Researcher: The site on the NTR domain-containing protein from Latimeria chalumnae mixes aromatic and aliphatic side chains with charged ones, across strands and loops. A binder has to cover the greasy parts without stranding a charge. Ours is a 94-residue minibinder.

The target sequence is: MCLLECRKEKDEREYYCFSEFAINGIVYDVEIIGKGVRLITLLMNGDGFYKLSRLYITPDGFFLKIKVLVVDTLSCTRSCPDFKPGNRYIMMGQIYHKRERLPQTVLELVAGKMKPGDGLLRSSDYVKRFNRKRDQKMKAAAQRKCK

The starting binder is: DRIMEMLMRAYRNARDSGDPDDALIALHVFLRSFAGDPEAKRKVEEALRELKETNSEFDIEIRDDDATVTRDDATLTLPFDAERVDEVRYRRFR

Co-folded model of the target and the binder:
């Protein structure tokens, strides 16, 4: 069931405090692995992290690669974010854990493609194209304590 | 074709803004998107020669099967064909 997330935004600080990771990076690769299930690879430098996180990173020279699974809500009538290689996005979401509970159909699709510590984005999570105004809002959110 | 132009424009914009890290990322994405395409190889070789001339912090070497960009003690490898990667994944503790 779609939970309305494709239609309305919350404050960036609310997403920042709730999310396990908050990053910006450039899409390096997009793999469509099933209906409404994409695996994206981001390229980042060290300045791309807005908060301390336990995301797995893979070194690629002096850059960092991060894998993020994107699971669209299939019952939404609105499209979720389109990830284009070469575009920079700000993303806030959860970190995939061994006990992370995804539908069995999704788990079968991602077998062998994800490891605990990779990122997880659902339709309710924050994803926006990068711009300096949004970047400044994220840095401001990072300076304030969460409750 | 249109995607090639868009990605090369991203490279040029980053280059012209004095943002060599983003320029290299744009080339990395470009090669990933067009792996094995001889025209893509030629465009990246030309772009790397431009970066070499304008960015003294990079030690750039262009070879038949790849190019390398070294800065300080780290080396980025840009393969021209299918990506060959020995990836070491680390948990970030910060």
């Amino acid at each position: 069931m779609c939970l309305l997330e494709c239609r309305k935004e919350k404050d960036e600080r609310e997403y920042y405090c709730f999310s396990e990771f908050a990053i910006n990076g450039i899409v390096y690769d997009v793999e469509i692995i099933g209906k409404g299930v994409r695996l994206i690879t981001l390229l980042m430098n060290g300045d791309g992290f807005y908060k301390l996180s336990r995301l797995y990173i893979t070194p690629d020279g002096f850059f960092l690669k991060i894998k993020v699974l994107v699971v669209d809500t299939l019952s939404c009538t609105r499209s979720c974010p389109d990830f284009k290689p070469g575009n920079r996005y700000i993303m806030m979401g959860q970190i995939y854990h061994k006990r992370e509970r995804l539908p069995q159909t999704v788990l079968e699709l991602v077998a062998g493609k994800m490891k605990p510590g990779d990122g997880l984005l659902r339709s309710s999570d924050y994803v926006k194209r990068f711009n300096r105004k949004r970047d400044q809002k994220m840095k401001a959110a990072a300076q304030r304590k969460c409750k | 074709d249109r995607i090639m132009e868009m990605l090369m424009r991203a490279y040029r914009n980053a280059r012209d803004s004095g943002d060599p890290d983003d320029a290299l990322i744009a080339l990395h994405v470009f090669l990933r998107s067009f792996a094995g395409d001889p025209e893509a190889k030629r465009k990246v070789e030309e772009a790397l020669r431009e970066l070499k001339e304008t960015n003294s912090e990079f030690d750039i070497e262009i070879r038949d099967d790849d190019a390398t960009v070294t800065r300080d003690d780290a080396t980025l490898t840009l393969p021209f064909d299918a990506e060959r990667v020995d990836e070491v994944r680390y948990r970030r503790f910060r």

Modeller: Every structure and binding outcome here is a computational estimate, and none has been measured. Initially, the binder's second helix lies across the target's I26, Y28, L43, F62 and F63, with two strands and a tail adding contacts. Each mutant alters the binder and is compared with the incumbent, the best design so far.

Researcher: What's the predicted effect on binding of R to Y at position 32 with T to S at position 75?

Modeller: Negative, and strongly so. R32, in the second helix, packs against the target's Y28 and forms a salt bridge with its D29, while T75, in the third strand, only grazes target G61. The mutant has no reliable pose. Losing the charge pair is a plausible cause, but the two mutations can't be separated.

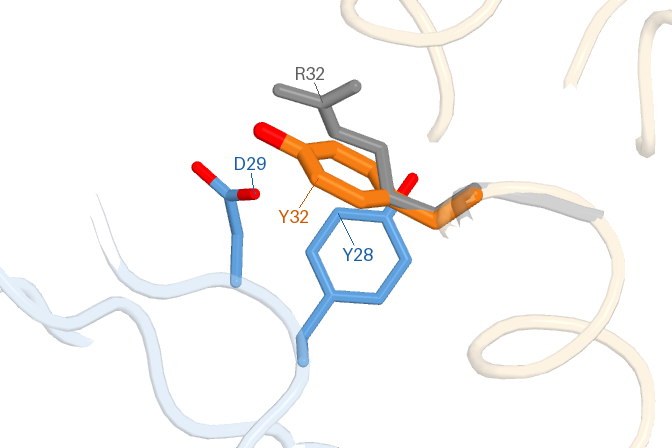
R to Y at position 32 is overlaid on the earlier pose near target Y28 and D29, with the old side chain gray, the new one orange and target residues blue. Throughout, dashed lines are the polar contacts of just the one model drawn; the text goes by what most predictions agree on, which may be fewer bonds.

Researcher: Is the mutant with I to Y at position 25 and R to Y at position 92 a stronger binder?

Modeller: No, it's predicted to be far weaker. I25, in the second helix, nestles against target I26, L43 and F63. R92, in the tail, brushes target F49 and its surroundings. No convincing pose emerges. Tyrosine may be too bulky or polar for the isoleucine's place, though the tail mutation could also matter.

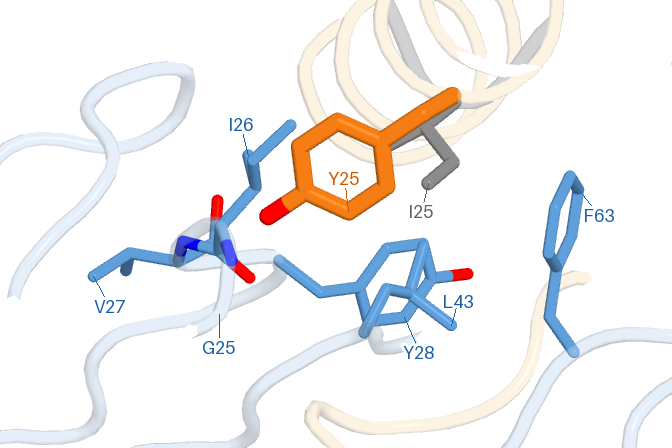
I to Y at position 25 is overlaid on the earlier pose near target I26, Y28, L43 and F63.

Researcher: Does I to H at position 25 with R to Q at position 94 enhance affinity over the incumbent?

Modeller: No, predicted affinity is greatly diminished, again without a dependable pose. A polar ring probably suits I25's hydrophobic surroundings poorly. However, the terminal R94, which rests on target L52, is replaced too.

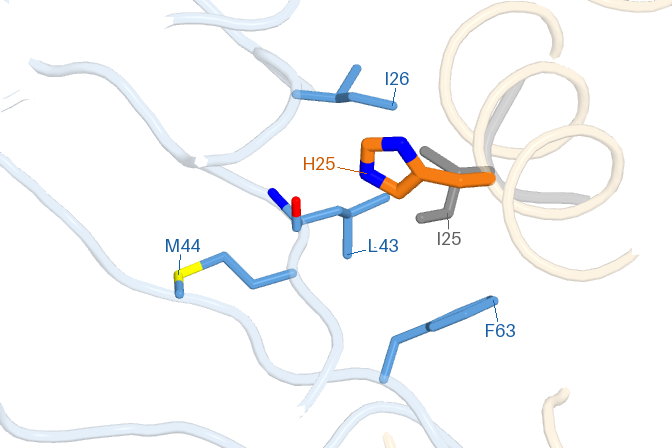
I to H at position 25 is overlaid on the earlier pose near target I26, L43, M44 and F63.

Researcher: Indicate whether M to H at position 6 raises, lowers or preserves binding.

Modeller: It raises predicted binding, and this mutant becomes the incumbent. M6, in the first helix, has no lasting contact with the target. With a shift in pose, histidine packs against target K84 and hydrogen-bonds to N87 and the backbone of P85. Its ring nitrogens can donate and accept hydrogen bonds, which likely suits this polar edge.

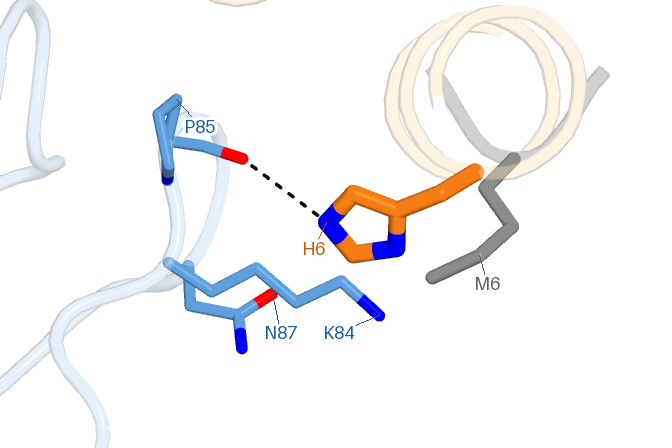
M to H at position 6 is shown with target K84, P85 and N87.

Researcher: True or false: relative to the incumbent, S to Q at position 33 would favor binding.

Modeller: True, by the prediction, so Q33 is carried forward with H6. The serine, in the second helix, makes no steady contact. Glutamine hydrogen-bonds to the backbone of target Y28 and leans on P85. Its extra length apparently brings a polar group within reach.

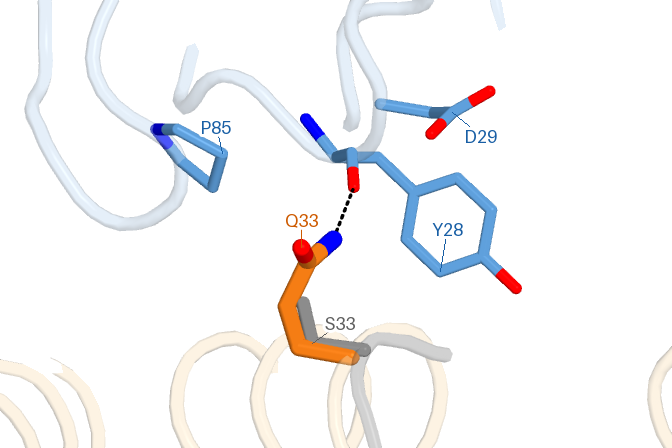
S to Q at position 33 is shown with target Y28, D29 and P85.

Researcher: Does binding get worse or better with L to N at position 7 and F to L at position 93?

Modeller: Much worse, the prediction says. L7, in the first helix, skims target P85 and G86, and F93, in the tail, has no regular partner. Neither replacement holds a contact. The pose shifts, H6 loses target K84 and N87, and Q33 loses its backbone hydrogen bond. L7 may help position its helix, but neither mutation is isolated.

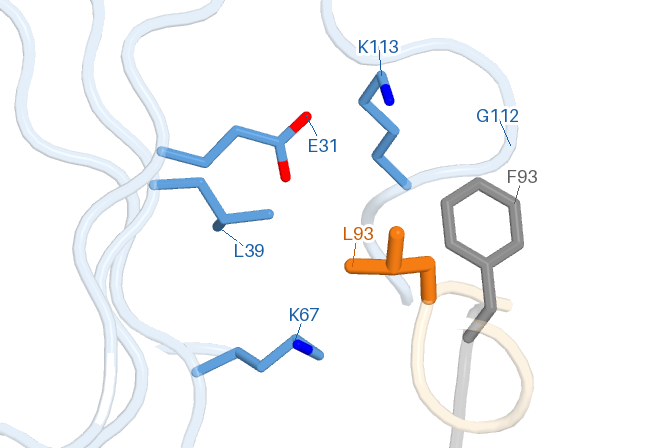
F to L at position 93 is shown with target E31, L39, K67, G112 and K113.

Researcher: What's the effect of Q to V at position 33 with R to N at position 92?

Modeller: Negative, by a large predicted margin. Valine's side chain can't hydrogen-bond to the backbone of target Y28, and the packing on P85 also disappears as the pose shifts. Tail position 92 has no steady contact before or after. Losing Q33 fits the decline, though N92 may contribute.

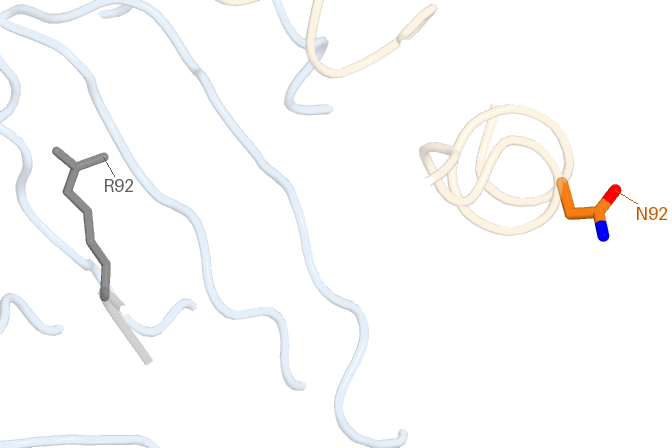
R to N at position 92 is shown with the old binder laid onto the new pose and no target residue close enough to draw.

Researcher: Is the mutant with I to L at position 3 and A to L at position 26 a stronger binder?

Modeller: Yes, it's predicted to be stronger, and both mutations join the incumbent. Neither original residue keeps a target contact. In a shifted pose, L3 in the first helix lightly touches target K84 and P85, while L26 in the second packs against target I26 and G86. Leucine plausibly covers hydrophobic surface that alanine can't reach, but the credit belongs to the pair.

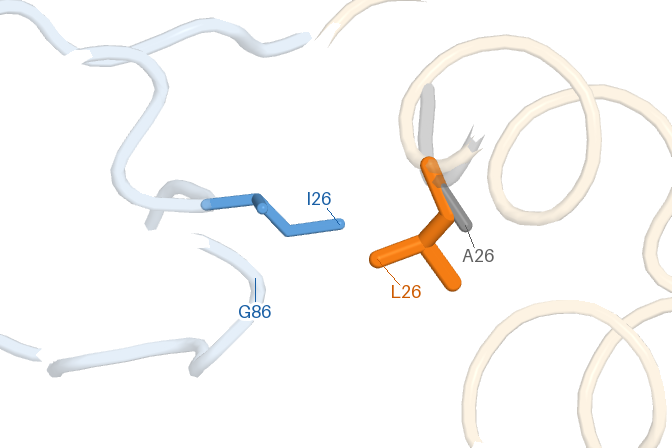
A to L at position 26 is shown with target I26 and G86.

Researcher: Does R to L at position 92 enhance affinity?

Modeller: No, predicted affinity is comparable, so the incumbent stays. Unlike the unengaged arginine, leucine packs against target F49 and I57. As the pose shifts, binder E87 gains target T58 and binder R89 gains target Y56. But R89 also loses a salt bridge with target D29 and approaches the like-charged K67, so gains and losses may cancel.

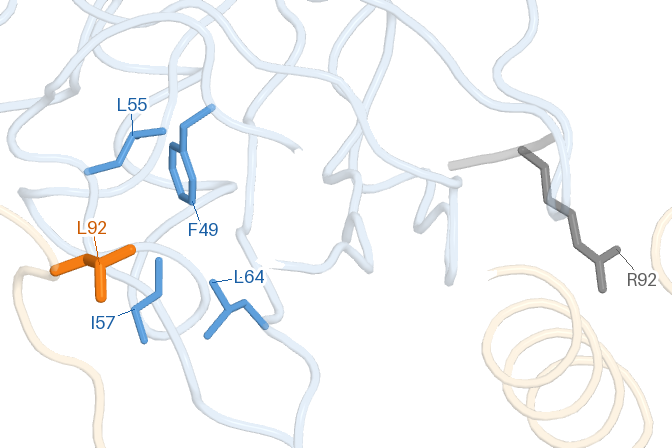
R to L at position 92 is shown near target F49, L55, I57 and L64, with the old binder laid onto the new pose.

Researcher: Does F to K at position 93 raise, lower or preserve binding?

Modeller: It lowers predicted binding sharply. In the incumbent, this tail phenylalanine just brushes target I32. Lysine finds no stable partner, and the binder takes a different pose. So faint a contact doesn't explain so large a drop.

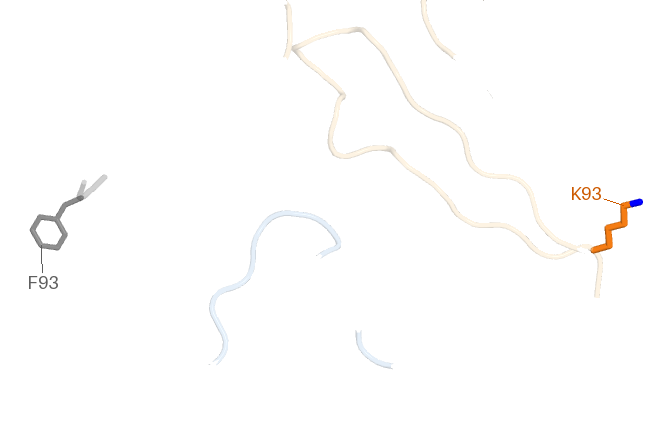
F to K at position 93 is shown with the old binder laid onto the new pose and no target residue close enough to draw.

Researcher: True or false: I to F at position 25 with V to L at position 69 would favor binding.

Modeller: False; the pair is expected to disfavor it. F25 keeps the isoleucine's partners, target I26, L43 and F63, and adds F62. But the pose is different, and position 69, in the second strand, loses its hold on F62. Both replacements are hydrophobic and larger, so shape may be the difficulty at either position.

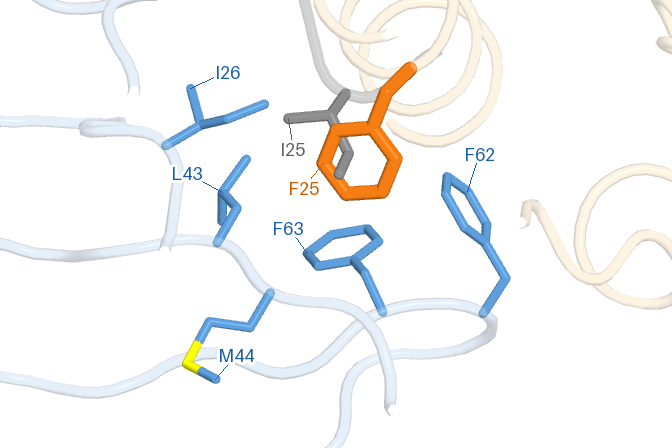
I to F at position 25 is shown with target I26, L43, M44, F62 and F63.

Researcher: Is binding worse or better with H to K at position 28 and Y to R at position 90?

Modeller: Most likely far worse, as modelled. The binder's H28, in the second helix, packs against target Y28 and L43 and hydrogen-bonds to D60. Lysine, in a different pose, packs only against target F62. Tail position 90 has no steady contact either way. A flexible charged chain may be a poor substitute for a ring that both packs and bonds, though R90 could share the blame.

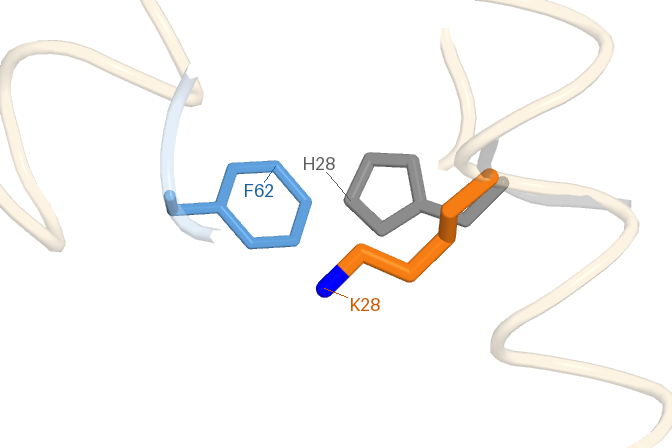
H to K at position 28 is shown near target F62, with the old binder laid onto the new pose.

Researcher: What's the effect of L to H at position 76?

Modeller: Negative, in the prediction. L76, in the third strand, lies against the target's stretch from D60 to F63. Histidine keeps none of these contacts, and the binder sits differently. The two target phenylalanines there probably favor a nonpolar neighbor.

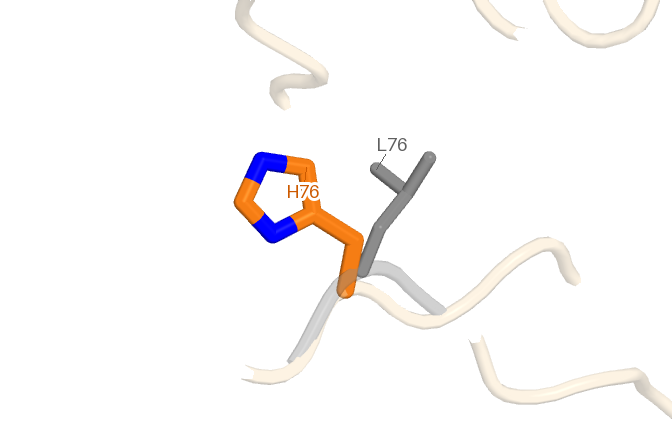
L to H at position 76 is shown with the old binder laid onto the new pose and no target residue close enough to draw.

Researcher: Does R to Q at position 92 make a stronger binder?

Modeller: No, a weaker one is predicted, in a different pose. Neither tail residue holds a target contact, so the contacts offer no explanation. Charge alone is an unlikely answer, since leucine is tolerated here.

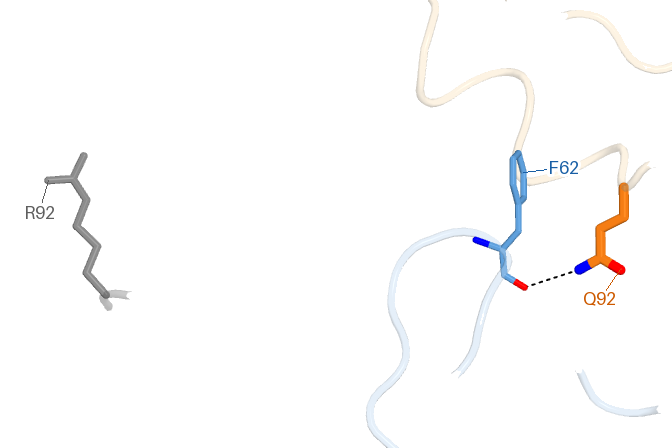
R to Q at position 92 is shown near target F62, with the old binder laid onto the new pose.

Researcher: Does F to Y at position 58 enhance affinity over the incumbent?

Modeller: No, computed affinity is diminished. F58, in a binder loop, grazes target F62, while tyrosine has no lasting contact and the pose changes. The added hydroxyl may disturb local packing, but that is a guess.

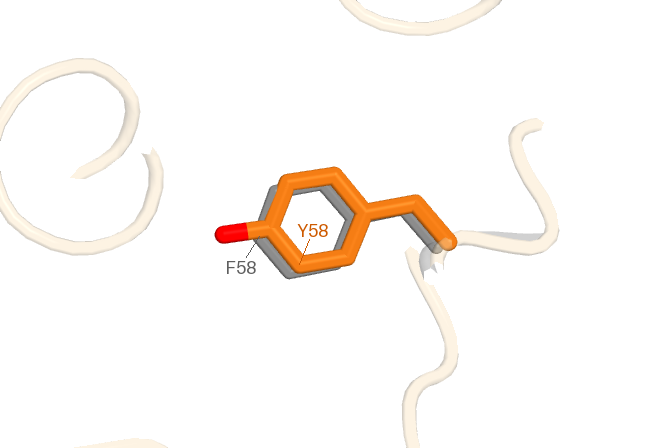
F to Y at position 58 is shown with the old binder laid onto the new pose and no target residue close enough to draw.

Researcher: Indicate whether F to Q at position 93 with R to M at position 94 raises, lowers or preserves binding.

Modeller: It greatly lowers predicted binding. F93's light touch on target I32 goes, and position 94 has no steady partner before or after. The pose shifts and binder R89 loses its salt bridge with target D29. The phenylalanine may help arrange the tail, although M94 could contribute to this loss.

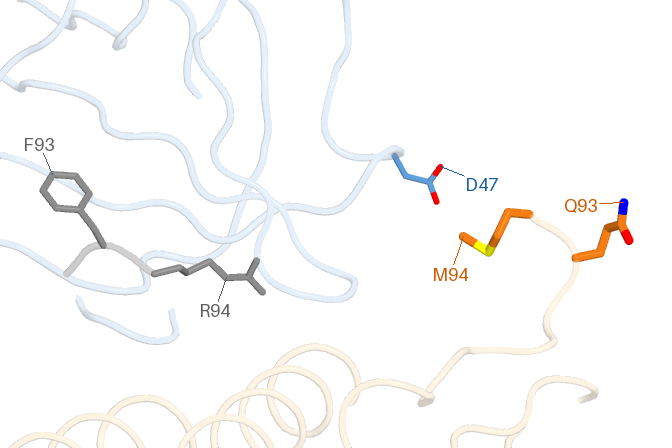
F to Q at position 93 and R to M at position 94 are shown near target D47, with the old binder laid onto the new pose.

Researcher: True or false: L to A at position 24 with R to I at position 91 would favor binding.

Modeller: False; it's predicted to disfavor binding heavily. L24, in the second helix, packs against target F62 and F63. Alanine holds neither, and the pose is different. Tail position 91 is unengaged in both designs. Uncovering those rings is the likelier cause, though it isn't tested alone.

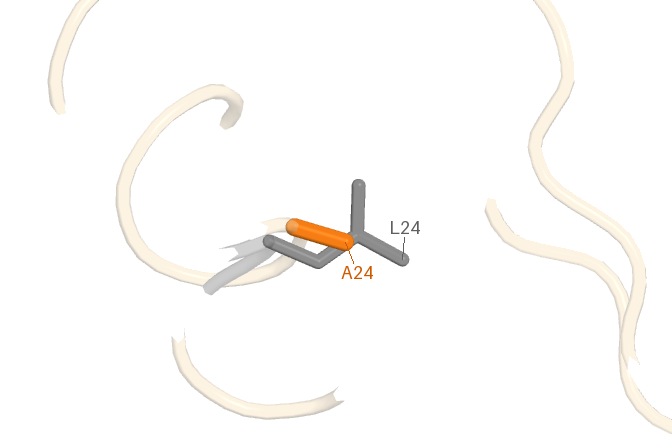
L to A at position 24 is shown with the old binder laid onto the new pose and no target residue close enough to draw.

Researcher: Which design comes out best overall?

Modeller: The one carrying L3, H6, L26 and Q33. It is predicted to bind far better than the starting design, with a confidently modelled interface.

Its sequence is: DRLMEHLMRAYRNARDSGDPDDALILLHVFLRQFAGDPEAKRKVEEALRELKETNSEFDIEIRDDDATVTRDDATLTLPFDAERVDEVRYRRFR

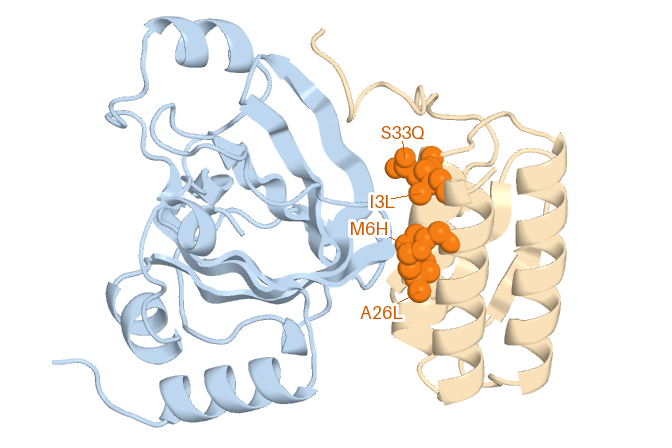
The whole final complex is shown with the target pale blue, the binder pale orange and side chains that differ from the start as orange spheres.

Researcher: So what does this target want from a binder?

Modeller: The predictions favor a hydrophobic center with polar partners around it. Aliphatic binder residues L24, I25, L26, V29, V69 and L76 cover target I26, Y28, L43, F62, F63 and P85. Binder H28 both packs and hydrogen-bonds to target D60. At the rim, the predictions favor side chains that reach a hydrogen-bond partner: H6 to target N87, and Q33 to the backbone of target Y28. Charges pair up too, binder D22 with target R88, R32 with target D29, and R89 with target D29 and E31.

They disfavor histidine at binder position 76 and, with less certainty because those mutations come in pairs, rings at 25, a small residue at 24, and replacing H28 or R32. They also favor keeping F58 and F93 and avoiding glutamine at 92, so a residue with little target contact isn't necessarily free to change.